Mutating a nanobody against a Coxiellaceae HesB family protein

The target is a HesB family protein from Coxiellaceae, or possibly one domain of it: MTQAETIIEFTKAAYTHIQSLIKKRTEHSFFRLSIKKTGCSGYMYQPEIVENPKENDVLMKTAIGLSVAIDPKCLHMIKGTVVDYVKKDLGQYQLHFNNPNAIGACGCGESFHLKEE

The starting nanobody, numbered sequentially along its chain, is: QVQLVESGGGLVQAGGSLRLSCAASRRISDFVYMAWFRQAPGKEREFVAKILLDDDSTTYGDSVKGRFTISRDKGKNTVYLQMDSLKPEDTAVYYCAASITYRDSNEPEAFHYWGQGTQVTVSS

Predicted structure:
């Protein structure tokens, strides 16, 4: 995959937070998104900052140059997601994934199930 | 609720100029892009111009490059469209739009807030 296709989107709050994390590493680091299977039917988002994407990652850039790497195994599960950075009920801030492909979140808010299976 | 309000439309002869303005009903720091689209009767909404509020970089539709200029006031969510060398083909309702994500796209689907539009009519 070599195309600069928009797969996920970022709000200003998410972008600002992620860029602050990248500046603590190196400016050429990537925001990498993958998922981890939890139990039999659930999934959990695994955002991380990496200096190098994995060989087969799908790469994209945002309008102002944020470098994004996406695990190819999760593309169809997360396509259309808007990444936000929101204040939770206890006052802490965390990344939030508004995923059109997801049905319901678990009580922790970090796991999801796919609508179509 | 935030509304975008366009002004400055009207009737002008071919070769003339108009300047459109678009203001948010209240200040919003969430906007990433502001843009102009237009729609002539019986046609789909067409991208005209956009500006990234972070660095003022601009993008233009091919049919308006060199004739139209998008700009904005720093520190405000107000955008302008200077339209020079107007042609009858520029006749349309012009819409202001704003996005809250960094999706780099000229498609209407990338924009989250829309004005009601202002009519521009260019007579020959």
């Amino acid at each position: 995959m070599t195309q600069a296709e928009t797969i996920i989107e970022f709000t200003k709050a998410a972008y600002t937070h992620i860029q602050s994390l990248i500046k603590k590493r190196t400016e050429h680091s990537f925001f990498r998104l993958s998922i981890k299977k939890t139990g039999c039917s659930g999934y959990m988002y695994q955002p991380e900052i990496v200096e190098n994407p994995k060989e087969n990652d799908v790469l994209m850039k945002t309008a102002i140059g944020l470098s994004v790497a996406i695990d190819p195994k999760c593309l169809h599960m997360i396509k259309g997601t808007v990444v936000d950075y929101v204040k939770k009920d206890l006052g802490q801030y965390q990344l939030h994934f508004n995923n059109p492909n997801a049905i319901g979140a678990c009580g922790c808010g970090e796991s999801f199930h796919l609508k179509e299976e | 609720q935030v509304q975008l309000v366009e002004s400055g439309g009207g009737l002008v002869q071919a070769g003339g100029s108009l300047r459109l303005s678009c203001a948010a009903s209240r200040r919003i720091s969430d906007f990433v892009y502001m843009a102009w689209f237009r729609q002539a009767p019986g046609k789909e909404r067409e991208f005209v111009a956009k500006i990234l509020l972070d660095d003022d970089s601009t993008t233009y539709g091919d049919s308006v490059k060199g004739r139209f200029t998008i700009s904005r006031d720093k520190g405000k969510n107000t955008v302008y469209l200077q339209m020079d060398s107007l042609k009858p083909e520029d006749t349309a309702v012009y819409y202001c739009a704003a996005s809250i994500t960094y999706r780099d796209s000229n498609e209407p689907e990338a924009f989250h807030y829309w004005g009601q539009g202002t009519q521009v009519t260019v007579s020959s």

All structures and effects described here are predictions from a model, and none has been tested by experiment.

Step 1 changes the binder's Tyr102 to Asp, in CDR3, and is predicted to outperform the starting design. The tyrosine lies against target Thr11, Lys12, Tyr15 and Ile64, while its main chain hydrogen bonds to that of target Phe10. Aspartate keeps that bond, adds another from its side chain to the Phe10 backbone, and touches target Phe10, Tyr15 and Thr62. Binder Ser29 and Phe31 lose their backbone bonds to target Lys12, but binder Asp54 and Val32 now reach target Tyr15. A short polar group seems to suit this exposed backbone better than a ring. The variant becomes the baseline.

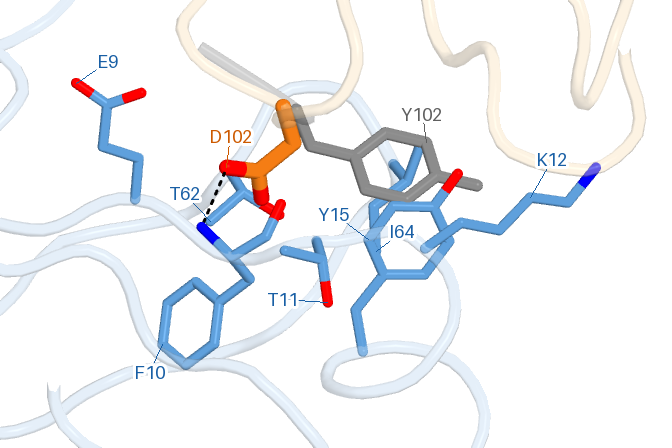
Tyr102 to Asp, with the old side chain in gray, the new one in orange and target residues, including Phe10, Lys12 and Tyr15, in blue. Dashes in these pictures mark polar contacts in a single prediction; a bond that most other predictions lack is treated as absent in the text.

In step 2, the binder mutations Ile100 to Leu and Asp102 to Ile appear to impair predicted binding severely. The model cannot place this variant reliably, so there are no new contacts to compare. Ile100 only grazes the target, whereas Asp102 makes a side-chain hydrogen bond that isoleucine cannot. Losing that bond is a plausible cause, though the pair does not separate the two effects. Neither is kept.

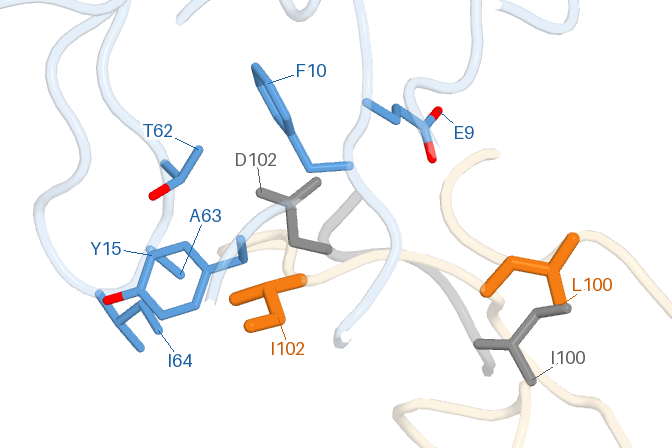
Asp102 to Ile and Ile100 to Leu, with target Glu9, Phe10, Tyr15 and Ile64.

If the binder takes Asp102 to Ser, as in step 3, the complex is expected to be more stable. Serine preserves both hydrogen bonds to target Phe10 and trades contact with target Thr62 for Ile64. In CDR2, binder Asp54 leaves Ile64 and gains a salt bridge to target Lys12. The hydroxyl may help by bonding to the backbone without bringing a negative charge near target Glu9. Ser102 joins the baseline.

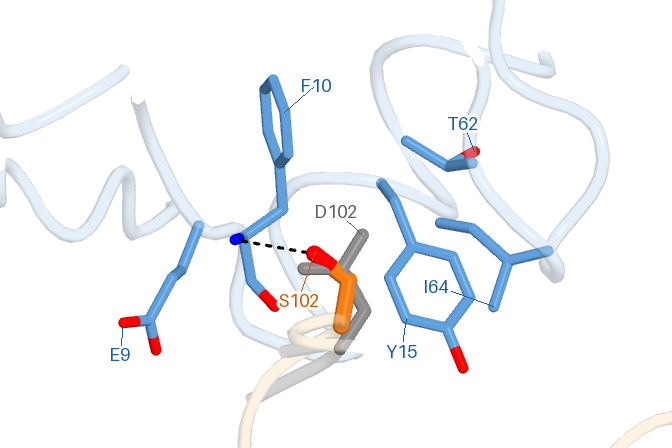
Asp102 to Ser, with target Glu9, Phe10, Tyr15, Thr62 and Ile64.

Step 4 combines Asp54 to Glu with Arg103 to Thr in the binder, and its predicted standing is far below the baseline. No dependable binding position emerges. In the baseline, Asp54 pairs with target Lys12 and hydrogen bonds to Tyr15, while Arg103 rests against target Thr6 and Glu9. Glutamate keeps the charge but may overshoot both partners, and threonine gives up arginine's reach and positive charge. Either could be responsible, and both are dropped.

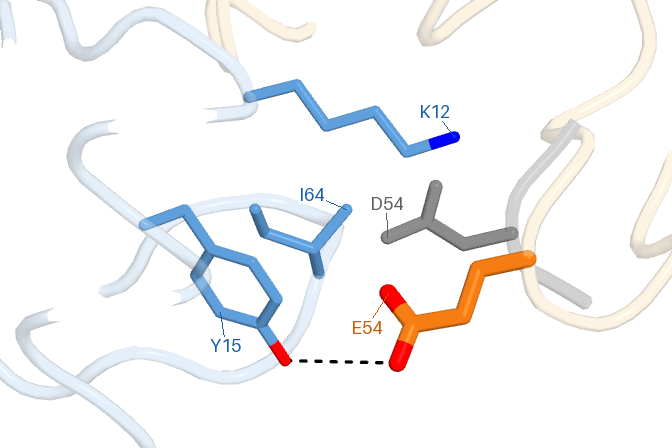
Asp54 to Glu, with target Lys12, Tyr15 and Ile64.

The binder mutations of step 5, Ile100 to Asp and Asn106 to Trp, appear to weaken modelled binding greatly. Position 100 stays at the fringe of target Phe10, Thr11 and Lys12. Tryptophan reaches target Met1 and Gln3, where asparagine has no lasting contact, and binder Ser29 regains its bond to target Lys12. These added contacts do not explain the decline. A new charge or a bulky ring might disturb CDR3 itself. The baseline stands.

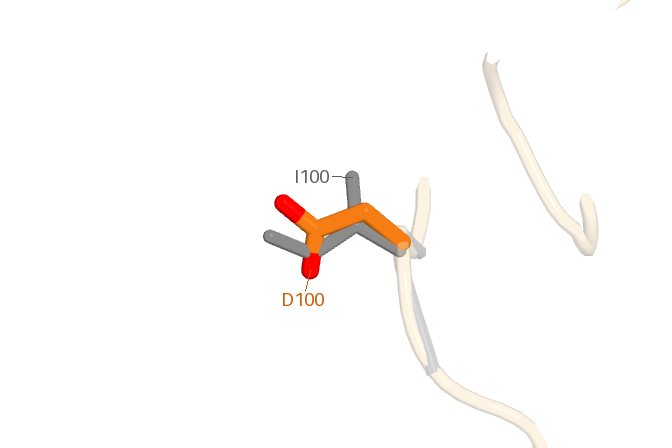
Ile100 to Asp, with no target residue near enough to be drawn.

With Asp30 to Asn and Tyr33 to Trp in the binder's CDR1, step 6 is expected to give a more stable complex. Residue 30 only brushes target Lys12 in either form. Tyr33 scarcely reaches target Ala63, but the larger tryptophan ring settles against it, a natural pairing of nonpolar surfaces. Binder Ser102 meanwhile loses contact with target Tyr15 and Ile64. This step alone cannot divide the credit, and both mutations enter the baseline.

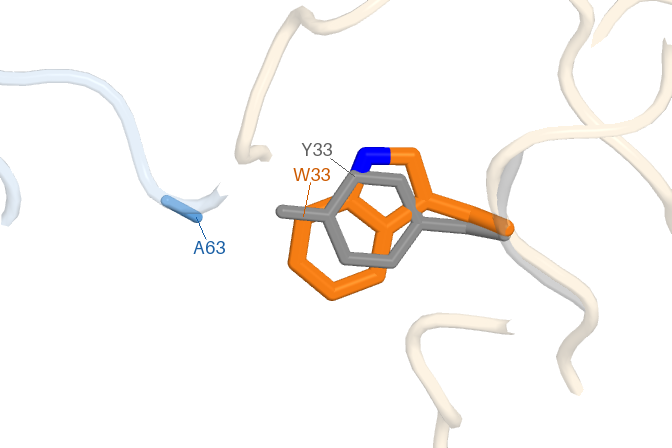
Tyr33 to Trp, with target Ala63.

Step 7, binder Val32 to Phe, is predicted to underperform the baseline by a wide margin. Valine touches only target Tyr15, while phenylalanine spreads across target Thr11, Lys12, Tyr15 and Ile64. At the same time, binder Asp54 loses both its hydrogen bond and its packing with Tyr15. The ring probably crowds out a specific polar interaction that is worth more than the extra surface. Val32 stays.

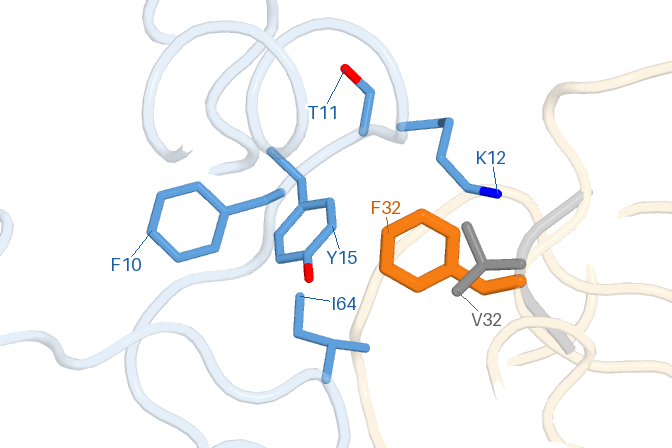
Val32 to Phe, with target Thr11, Lys12, Tyr15 and Ile64.

Returning binder Asn30 to Asp in step 8 appears to have little effect on predicted binding. Both residues sit at the edge of target Lys12, and the restored charge forms no salt bridge, although binder Ser102 touches target Tyr15 again. Because Trp33 is still present, the result points to tryptophan as the source of the gain in step 6. The baseline keeps Asn30.

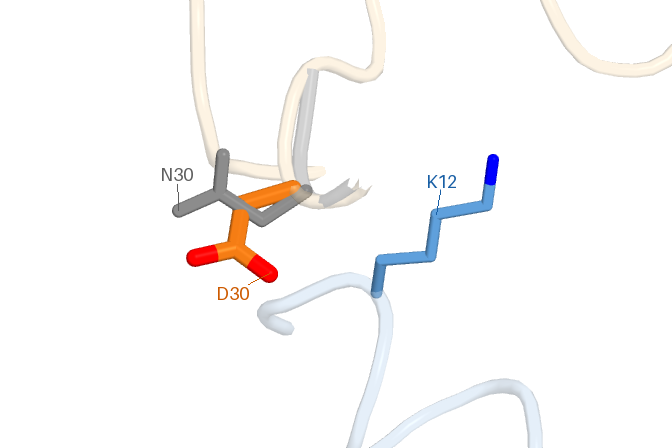
Asn30 to Asp, with target Lys12.

Given Ile100 to Tyr in the binder, the complex of step 9 is expected to be about as stable as before. Tyrosine, like isoleucine, merely skims target Phe10, Thr11 and Lys12, while the neighboring binder Thr101 picks up target Val82. Position 100 evidently has room for a ring but gains nothing clear from it, so isoleucine remains.

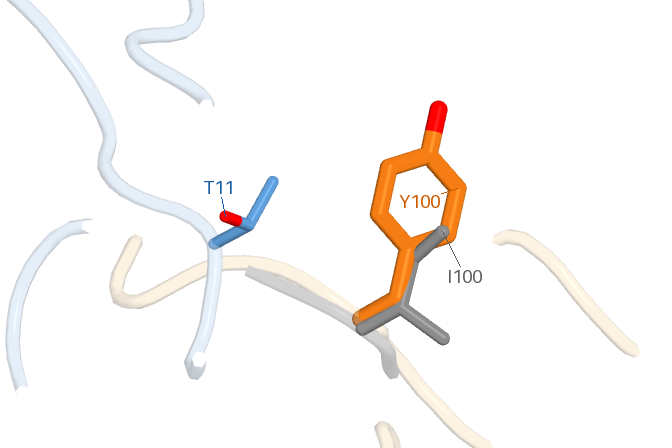
Ile100 to Tyr, with target Thr11.

Step 10 pairs Thr101 to Asn with Ser105 to His in the binder's CDR3 and falls far short of the baseline in the prediction. The resulting complex is too uncertain to yield contacts. Thr101 lies against target Glu9 and hydrogen bonds to it, whereas Ser105 hardly reaches target Gln3. Asparagine can also donate a hydrogen bond, but with a different length and shape. That makes position 101 the likelier cause, without clearing the histidine. Both are discarded.

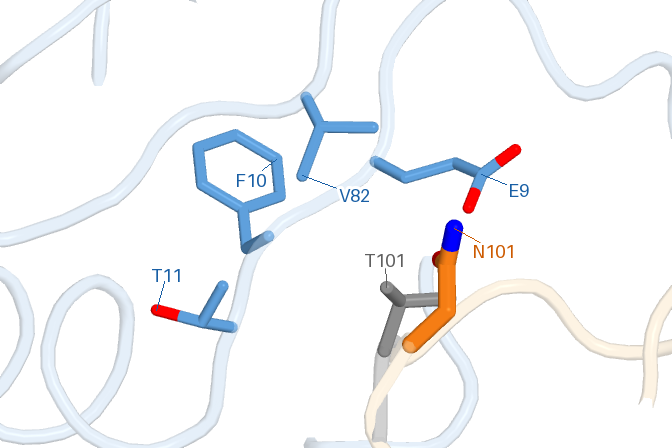
Thr101 to Asn, with the variant laid onto the earlier design's pose beside target Glu9, Phe10, Thr11 and Val82.

In step 11, binder Ser102 to Gly and Asp104 to Asn appear to impair modelled binding sharply. Again the model finds no arrangement it can trust. Glycine removes the hydroxyl that bonds to the backbone of target Phe10 and may loosen the loop. Asparagine keeps roughly the shape of Asp104, which lies against target Ala63, but removes its charge. The two effects cannot be untangled, and the baseline is unchanged.

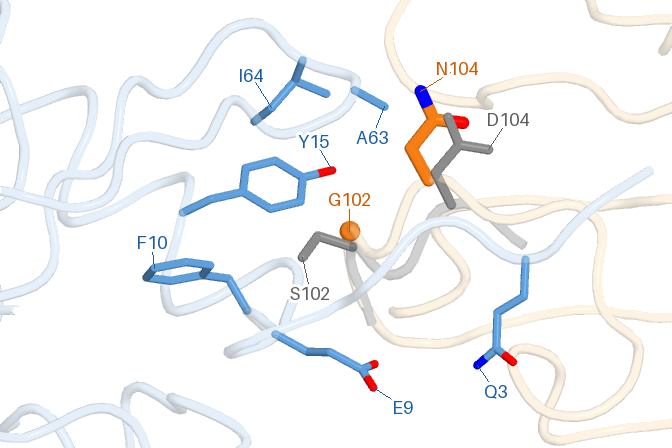
Ser102 to Gly and Asp104 to Asn, with target Glu9, Phe10, Tyr15 and Ala63.

Should the binder acquire Asp54 to Leu and Asp104 to Ile, as in step 12, the complex is expected to be much less stable. Leucine touches target Ile64 but forfeits the salt bridge to Lys12 and the hydrogen bond to Tyr15. Isoleucine meets target Ala63, as aspartate does. Binder Val32 and Leu52 also lose their contacts with target Tyr15 and Ile64, respectively, despite gains at binder Ser29 and Ser102. The lost polar bonds are the most visible cost, though Ile104 may contribute. Both aspartates stay.

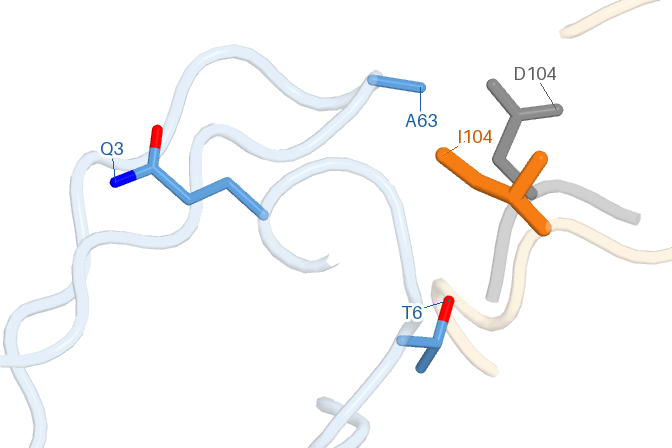
Asp104 to Ile, with target Gln3, Thr6 and Ala63.

Step 13, with binder Thr101 to Phe and Ser105 to Gly, is predicted to perform far worse than the baseline. It has no reliable position on the target. Phenylalanine cannot replace threonine's hydrogen bond to target Glu9, and it puts a large nonpolar group beside that acid. Glycine removes little contact but could make CDR3 more flexible. As in step 10, suspicion falls on position 101, although position 105 changes too. Neither mutation goes forward.

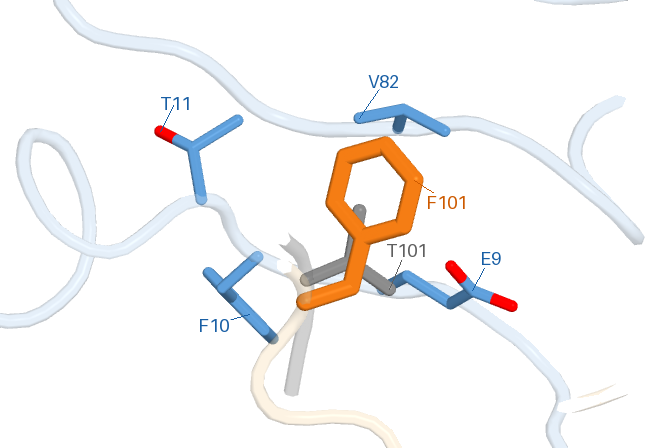
Thr101 to Phe, with target Glu9, Phe10, Thr11 and Val82.

Binder Asn106 to Asp, in step 14, appears to leave predicted binding much as it is. Neither side chain holds a steady contact with the target. A swap of similar size at this outlying site seems harmless even when it adds a charge, and the baseline retains asparagine.

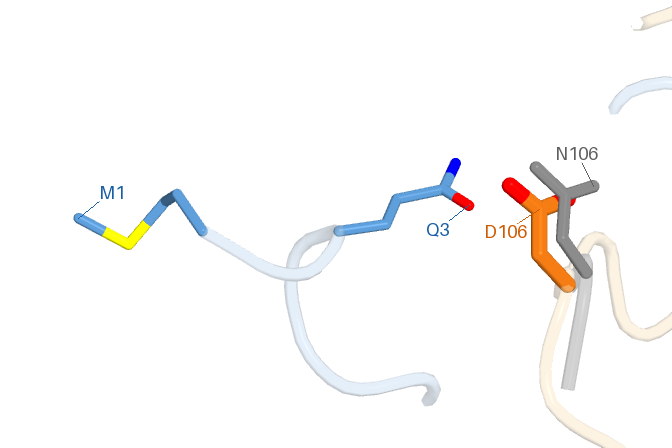
Asn106 to Asp, with target Met1 and Gln3.

With binder Asn30 to Gln in step 15, the expected stability of the complex is about the same. The longer amide still only grazes target Lys12, and binder Ser102 regains contact with target Tyr15 to no clear benefit. Aspartate, asparagine and glutamine thus look interchangeable here. Asn30 remains.

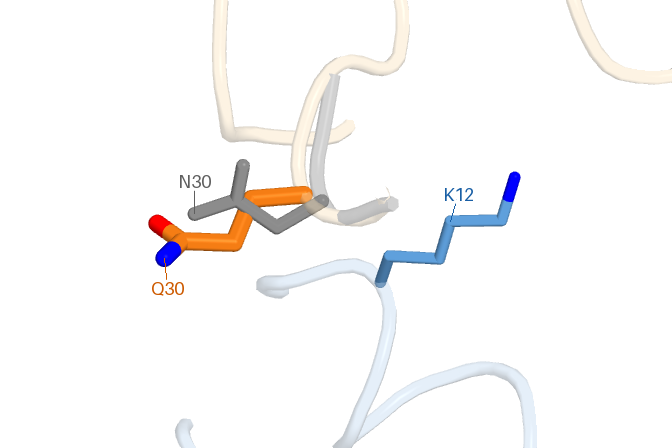
Asn30 to Gln, with target Lys12.

Step 16 changes binder Asp104 to Phe and is predicted to underperform the baseline. The ring lies against target Ala63, just as aspartate does, and finds no additional partner, so the contacts do not account for the loss. Since the variants carrying asparagine or isoleucine here also decline, albeit alongside other mutations, the carboxylate may matter, perhaps for the shape of the loop. Asp104 is kept.

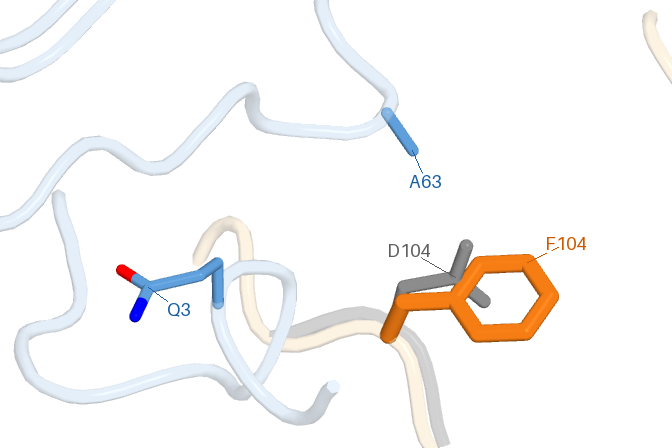
Asp104 to Phe, with target Gln3 and Ala63.

In step 17, binder Phe31 to Ile appears to make little difference to modelled binding. Either residue has only marginal contact with target Lys12. This part of CDR1 seems not to need an aromatic ring, but the swap offers no advantage and is not adopted.

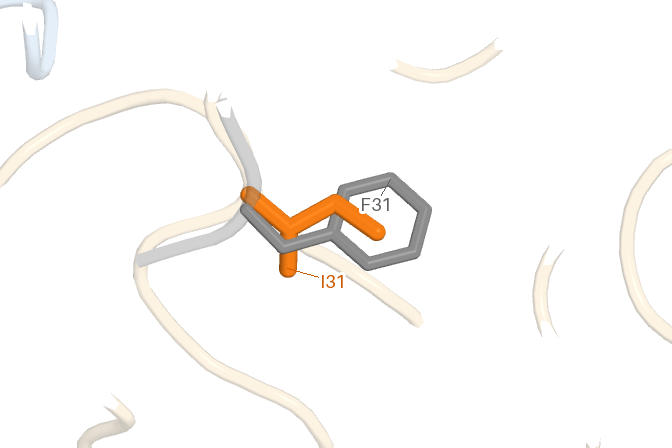
Phe31 to Ile, with no target residue close enough to be shown.

If the binder takes Arg103 to His, as in step 18, the complex is expected to be less stable. Histidine keeps arginine's contact with target Glu9 and adds target Thr6, so lost packing is not the explanation. The baseline shows no salt bridge here, but arginine's long, positive side chain probably complements the acidic Glu9 better than a shorter, mostly neutral ring. Arg103 stays.

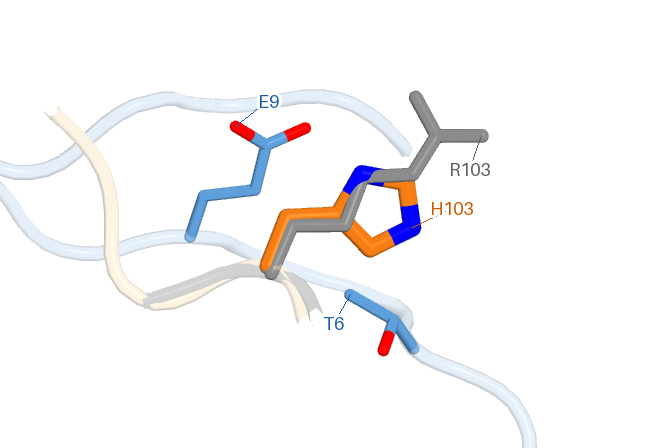
Arg103 to His, with target Thr6 and Glu9.

The best design overall is the one from step 6, which differs from the start by Asp30 to Asn, Tyr33 to Trp and Tyr102 to Ser. It is predicted to bind far better than the starting nanobody, and its interface is modelled with confidence. Its sequence is: QVQLVESGGGLVQAGGSLRLSCAASRRISNFVWMAWFRQAPGKEREFVAKILLDDDSTTYGDSVKGRFTISRDKGKNTVYLQMDSLKPEDTAVYYCAASITSRDSNEPEAFHYWGQGTQVTVSS

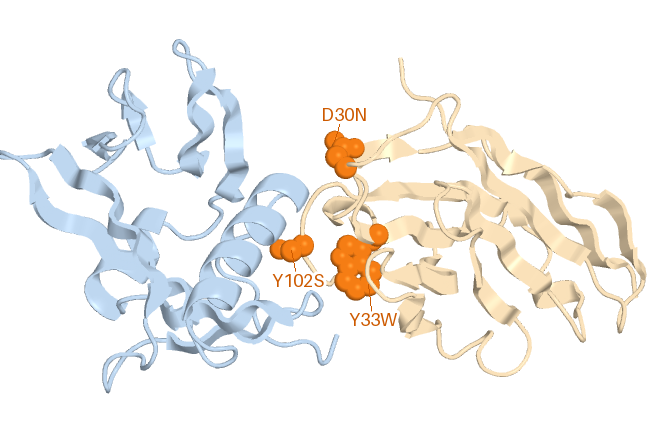
The whole final complex, with the target in pale blue, the binder in pale orange and the side chains that differ from the start as orange spheres.

On this target, the predictions favor a small polar residue at binder position 102, with serine the best of those tried, so that both main chain and side chain bond to the backbone of target Phe10. Beside it they favor Thr101 and Arg103 against target Glu9, and Asp104 next to Ala63. They also favor binder Asp54, which engages target Lys12 and Tyr15, with a compact Val32 that leaves it room. Nonpolar contact comes from binder Trp33 against target Ala63 and binder Leu52 against Ala63 and Ile64. The evidence for Thr101 and Asp54 is less direct, because they are only mutated in pairs with other residues.

The predictions weigh against aromatic bulk at binder positions 32, 102 and 104, against giving up the positive charge at 103, and against trading the polar bonds at 54, 101 and 102 for nonpolar surface. Binder positions 30, 31, 100 and 106 tolerate the single mutations tried but gain nothing clear from them. Throughout, well-placed polar bonds are a better guide to predicted binding than the amount of target surface touched.